# A nanobody on the helices of a Bacillus SMI1/KNR4 protein

Our starting design is a nanobody that sits on a mostly helical face of its target, an SMI1/KNR4 family protein from Bacillus.

Target: MLVEDMILNYFRKYQDEDSVIYGTLTDEEVSYIERELNVKLPDSYKWYIKQFGTGGILGIWIEGGSPGEIEESTVIETTRTFQEQGLPDGYVVIVNHGPYLMVLDTNQMKDGECPVLNWSPYEDNTIYAKDHFFEYLLCEIIEGIDSFAE

Starting nanobody: EVQLVESGGGLVQPGGSLRLSCAASGRIPRNGLMGWYRQAPGKGRELVAGIIISGGITGYADSVKGRFTISRDNAKNTLYLQMNSLRPEDTAVYYCAFQDEVRAVLTVESFDYWGQGTLVTVSS

The two are predicted to dock like this:
């Protein structure tokens, strides 16, 4: 896929000694995460965690899988932590910014994809961020590049 | 408003090469994507190559990987498609297209600006 190819090329170009990337997951490890969270994950996010597990480039940290230690997966632990604080069923926490989270809303799955929302345990409004995980990821990469180049 | 004008199409034999150009006028944001689409007779438009302005990151459809190269001259605001090892199935009208913010679903409807197209015919 062209967008997947672009993401791989971004990683090849910008990965450095400060990047944290846990490594690849197997299909069984991805399935484990879906079962533990009781959700169907979007194809884009599954592709990402299959490639990289947890982490990213340019200071990006995407919660995901822990290869070889899948029960300790960051996406499972973080999602469960916030479920205790009112995170709705079907929301999966992929980024923890502190005051707010970026989440996948798997209740809105269409054609194997779902939106990324901005959610906070401290406020009553949820804000759409992107309609697709790859749009979210590419925007974060581009902003990381622009902030560094400035 | 961005205007896009393609050139460089023509008739070429199988195994030959062509270079398409797309001159862009107007403002091109750094978070935008420029791309080449093609439409073969009786078929829908398909994206063959794209470049995201920020970082100059390229991507290719599997059908053209290794044969086509997309590039951009920032100073001239011009997009290029170098097409090598051309095949009869590459025969199409080639369109330059631009979206001012990258979208993960790259459908025809997601592009904000289009050129008029340039015809490439690959025939013996």
């Amino acid at each position: 896929m062209l967008v997947e190819d672009m993401i791989l090329n971004y990683f090849r170009k910008y990965q450095d000694e400060d990047s944290v990337i846990y490594g690849t997951l197997t299909d069984e490890e991805v399935s484990y995460i879906e079962r533990e969270l009781n959700v169907k994950l979007p194809d884009s996010y599954k592709w990402y965690i299959k490639q990289f597990g947890t982490g990213g480039i340019l200071g990006i940290w995407i919660e995901g899988g822990s290869p070889g230690e899948i029960e300790e997966s960051t996406v499972i632990e973080t999602t469960r932590t916030f479920q205790e604080q009112g995170l709705p069923d079907g929301y999966v926490v992929i980024v923890n910014h502190g005051p707010y989270l970026m989440v996948l809303d798997t209740n809105q799955m269409k054609d194997g994809e779902c939106p990324v929302l901005n959610w906070s345990p401290y406020e009553d409004n949820t804000i759409y961020a992107k309609d697709h995980f790859f749009e979210y990821l590419l925007c974060e990469i581009i902003e990381g590049i622009d902030s560094f180049a400035e | 408003e961005v205007q896009l004008v393609e050139s460089g199409g023509g008739l070429v034999q199988p195994g030959g090469s062509l270079r398409l150009s797309c001159a862009a006028s107007g403002r091109i944001p750094r978070n935008g994507l420029m791309g080449w689409y093609r439409q073969a007779p009786g078929k829908g438009r398909e994206l063959v190559a794209g470049i995201i302005i920020s970082g100059g990151i390229t991507g290719y459809a599997d059908s053209v990987k290794g044969r086509f190269t997309i590039s951009r001259d920032n100073a001239k605001n011009t997009l290029y498609l170098q097409m090598n090892s051309l095949r009869p199935e590459d025969t199409a009208v080639y369109y330059c297209a631009f979206q001012d913010e990258v979208r993960a679903v790259l459908t025809v409807e997601s592009f904000d600006y289009w050129g008029q197209g340039t015809l490439v015919t690959v025939s013996s």

Numbering is sequential along each chain, rather than following an antibody scheme. The nanobody's CDR2 loop lies across target Met6, Tyr10 and Ile142, CDR1 reaches Asp146 and Glu150, and CDR3 rests near Val3 and Phe134. Every structure and binding effect here comes from computation, with nothing measured. Each round mutates the template, the best design so far.

## CDR2 and neighboring CDR1

What does Ser54Val do in CDR2?

Result: Predicted binding is improved, and this becomes the template. Valine keeps serine's backbone hydrogen bond to target Tyr10 and its contact with Ile142, while also reaching Ile145 and Asp146. A nonpolar side chain probably suits these isoleucines better than a hydroxyl.

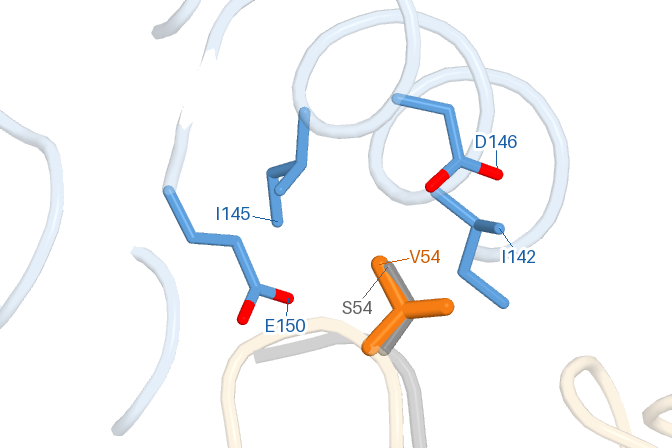
Ser54Val beside target Ile142, Ile145 and Asp146, with the old side chain gray, the new one orange and target residues blue. In every panel, a dashed line is a polar contact in that particular model; only those that persist from model to model count as bonds in the text.

What about Gly55Leu with Thr58Ala, in the same loop?

Result: Predicted binding is greatly reduced. The backbone bonds to target Lys13 and Asn9 survive, and Leu55 adds packing against Ile141, Ile142 and Ile145. However, nanobody Val54 loses Tyr10, Ile145 and Asp146. Leucine may crowd its neighbor, though neither mutation is tested alone.

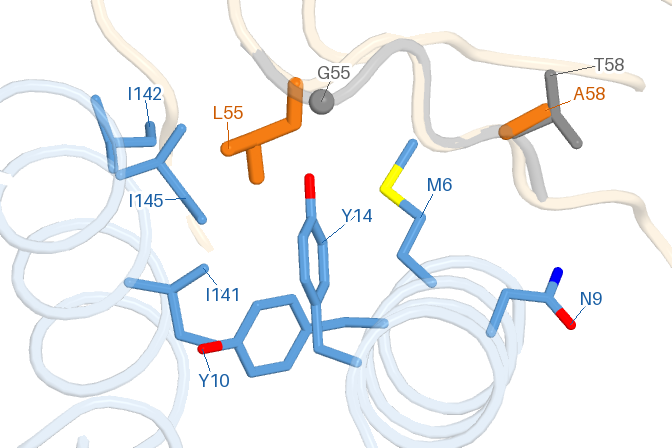
Gly55Leu and Thr58Ala near target Asn9, Ile141, Ile142 and Ile145.

How does Ile57Phe fare in CDR2?

Result: It sharply reduces predicted binding. Isoleucine nestles against target Met6, Asn9, Tyr10 and Lys13, whereas the phenylalanine variant cannot be placed reliably. The rigid ring may be too bulky here.

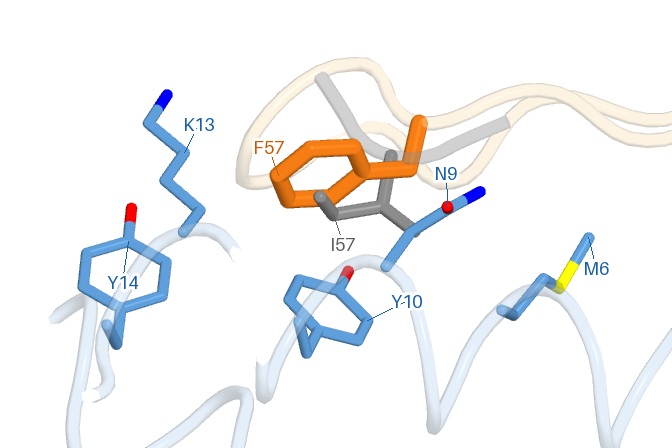
Ile57Phe among target Met6, Asn9, Tyr10 and Lys13.

What happens with Leu33Ile in CDR1?

Result: Predicted binding is reduced. Leucine touches target Met6, but isoleucine finds no lasting partner, and nanobody Val54 loses Asp146. Branching closer to the backbone may leave Met6 out of reach.

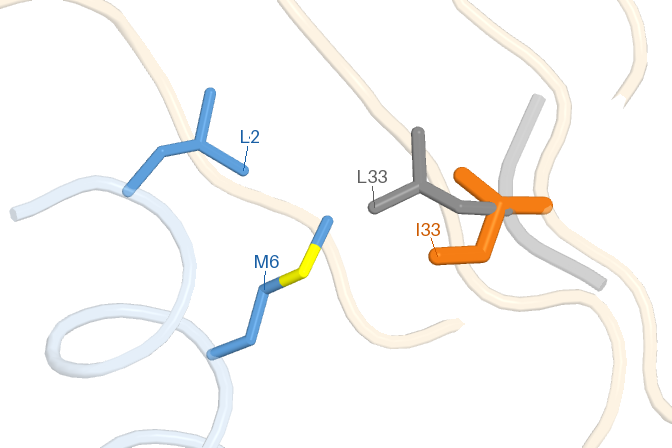
Leu33Ile near target Leu2 and Met6.

And Asn31Ser in CDR1 together with Ile57Leu in CDR2?

Result: The pair improves predicted binding and joins the template. Asparagine grazes target Ile142 and Asp146, serine only Ile142. Leu57 retains Met6, Asn9 and Tyr10 but releases Lys13, and nanobody Val54 loses its Tyr10 bond. These losses do not explain the gain, and neither mutation can be credited alone.

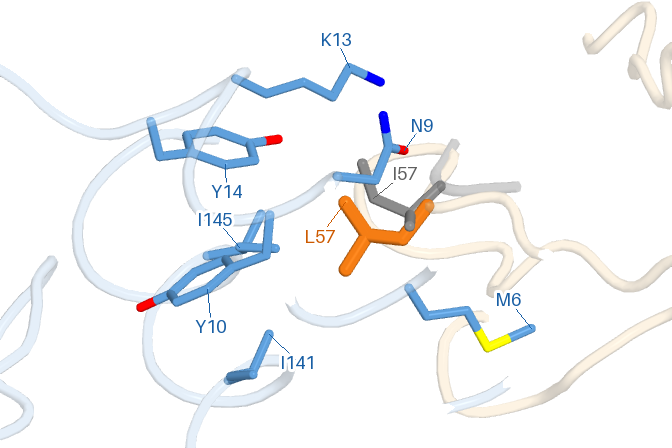
Ile57Leu beside target Met6, Asn9, Tyr10 and Lys13.

## Around the target's first helix

What follows from Gly50Trp plus Leu57Ile, both in CDR2?

Result: Predicted binding is strongly reduced, and no dependable complex emerges. Gly50 sits just within reach of target Leu2 and Met6, while Leu57 covers Met6, Asn9 and Tyr10. Earlier templates accommodate Ile57, so tryptophan's bulk is the likelier cause.

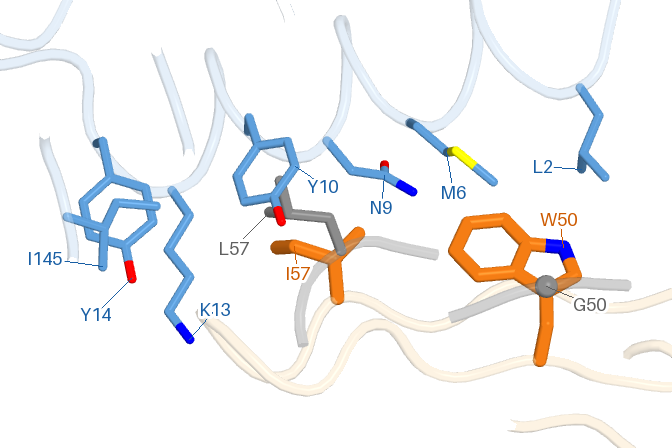
Gly50Trp and Leu57Ile near target Leu2, Met6 and Tyr10.

How do Ile52Val in CDR2 and Arg103Lys in CDR3 compare with the template?

Result: Together they reduce predicted binding. Valine still meets target Met6 and Ile142, while lysine keeps arginine's glancing contact with Glu135 but not with Leu138. Either shorter side chain could loosen the fit.

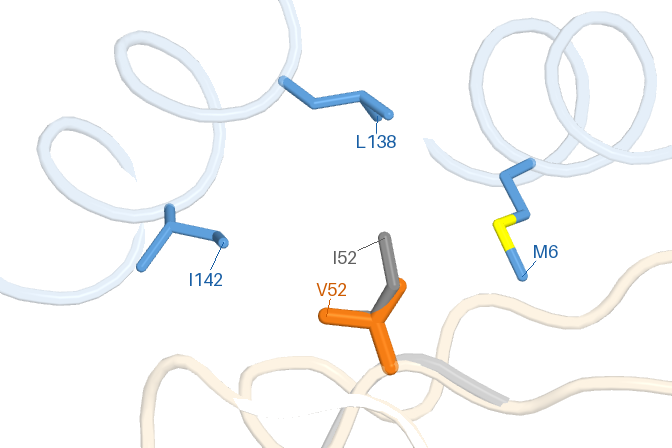
Ile52Val near target Met6, Leu138 and Ile142.

What does Leu33Glu do in CDR1?

Result: A large reduction in predicted binding follows. Where leucine rests on target Met6, glutamate only brushes Leu2 and Met6. Nanobody Leu57 also loses Met6, and Leu106 loses Val3. This oily patch probably cannot compensate for burying a charge.

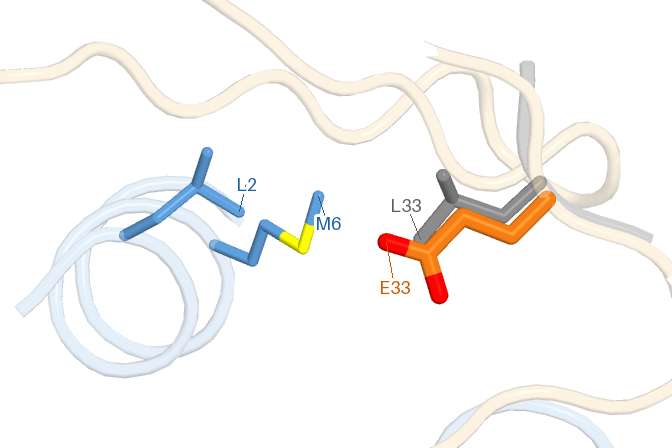
Leu33Glu beside target Leu2 and Met6.

How about Thr58Gln in CDR2?

Result: Predicted binding is essentially unchanged, so threonine stays. Glutamine preserves the backbone bond to target Asn9 and adds a backbone-to-backbone bond with Met6. Main-chain bonding may leave the choice of side chain fairly open.

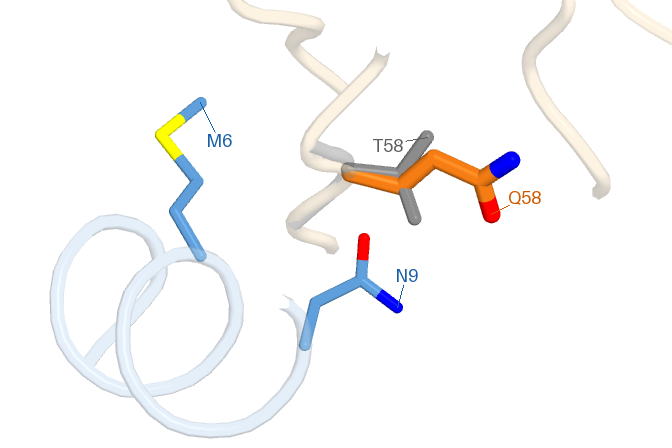
Thr58Gln beside target Met6 and Asn9.

Next door, what does Leu57Tyr do?

Result: Predicted binding is much reduced. Like leucine, tyrosine contacts target Met6, Asn9 and Tyr10, but its surroundings shift. Nanobody Val54 regains its Tyr10 bond, while Ile52 loses Ile142, Thr58 loses its Asn9 bond, and Leu47 trades Leu2 for Met1. As with phenylalanine, a ring seems hard to accommodate.

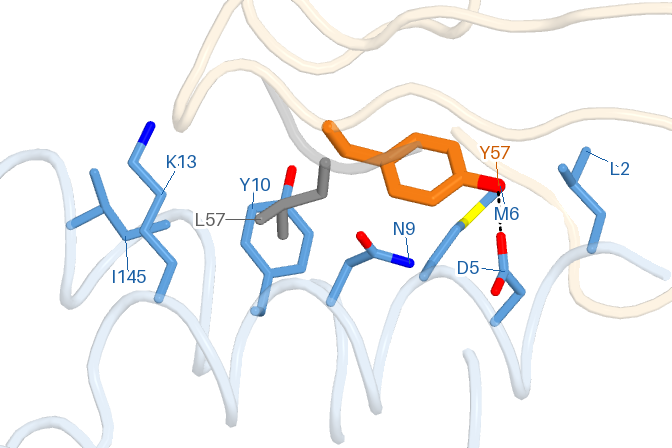
Leu57Tyr among target Met6, Asn9 and Tyr10.

## The flanking loops, CDR1 and CDR3

What is the effect of Arg30His in CDR1?

Result: It leaves predicted binding about the same, and arginine remains. Salt bridges to target Asp146 and Glu150 give way to a hydrogen bond with Asp146. Water may screen those charges, making a polar contact sufficient.

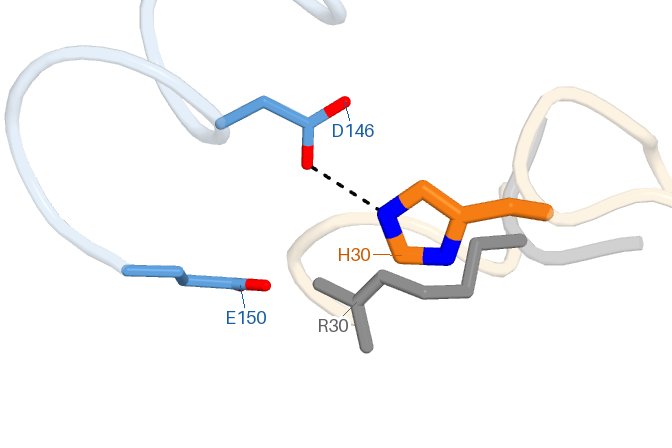
Arg30His near target Asp146 and Glu150.

What about Leu57Lys in CDR2 with Ala104Glu in CDR3?

Result: Predicted binding is severely reduced, with no trustworthy placement on the target. Leucine's contacts are target Met6, Asn9 and Tyr10, and alanine's are His132, Phe134 and Glu135. Lysine may suit its partly nonpolar site poorly, and glutamate may repel Glu135. Either could be responsible.

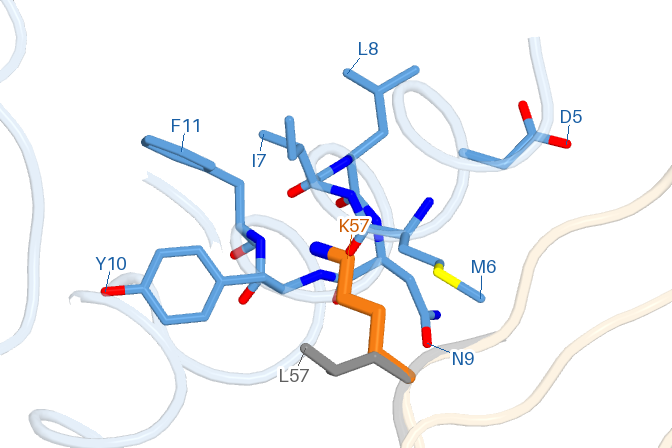
Leu57Lys, laid onto the earlier design's pose, near target Met6, Asn9 and Tyr10.

How does Ser31Gly behave in CDR1?

Result: Predicted binding holds roughly steady, so serine is kept. Both residues merely skim target Ile142, suggesting that the hydroxyl contributes little.

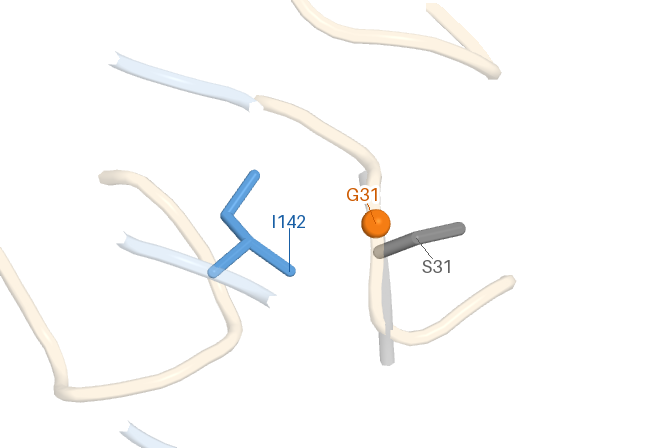
Ser31Gly near target Ile142.

What comes of Ala104Gly in CDR3?

Result: Predicted binding is improved, giving a new template. Alanine's packing on target His132, Phe134 and Glu135 is replaced by a backbone bond to Glu135. Nanobody Val102 moves from Ile142 to Glu135 and Cys139, Lys65 gains packing on Asp5, and Leu33 leaves Met6. Removing the methyl group probably lets the loop settle differently.

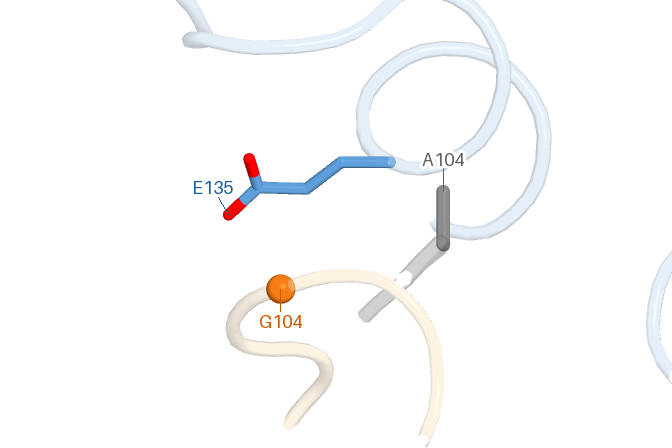
Ala104Gly beside target Glu135, with the old nanobody laid onto the new pose.

And Gln99Gly with Ser110Glu, both in CDR3?

Result: The combination reduces predicted binding. Neither position touches the target consistently, before or after, yet nanobody Val105 loses target Val3. The effect may be indirect, through the loop's shape.

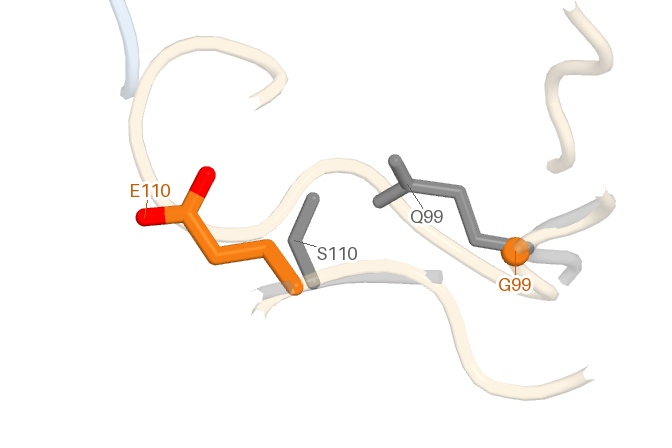
Gln99Gly and Ser110Glu, with no target residue close enough to draw.

## What this surface asks of a binder

The best design carries Asn31Ser, Ser54Val, Ile57Leu and Ala104Gly. Its predicted binding is greatly improved over the start, and its interface is modelled with confidence.

Final nanobody: EVQLVESGGGLVQPGGSLRLSCAASGRIPRSGLMGWYRQAPGKGRELVAGIIIVGGLTGYADSVKGRFTISRDNAKNTLYLQMNSLRPEDTAVYYCAFQDEVRGVLTVESFDYWGQGTLVTVSS

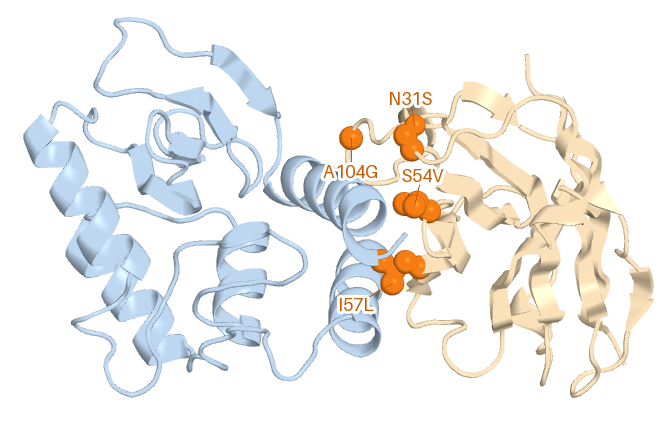
The final complex, with the target pale blue, the nanobody pale orange and the changed side chains as orange spheres.

The predictions favor medium-sized aliphatic side chains in CDR2: Ile52 against target Met6 and Ile142, Val54 against Ile142 and Ile145, and Leu57 against Asn9 and Tyr10. Backbone bonds from nanobody Gly55, Thr58 and Tyr60 hold the first helix, with framework Leu47 on target Leu2 and Lys65 paired with Asp5.

In CDR3, they favor glycine at 104, bonded to target Glu135, while nanobody Val102, Val105 and Leu106 cover the patch around Val3, Phe134 and Leu138. There is latitude for arginine or histidine at 30, serine or glycine at 31, and threonine or glutamine at 58.

They argue against aromatic rings at 57 and against swapping Leu33 for isoleucine or glutamate. More tentatively, since these changes come only in pairs, they discourage bulk at 50 or 55, charge at 57 or 104, and shortening Ile52.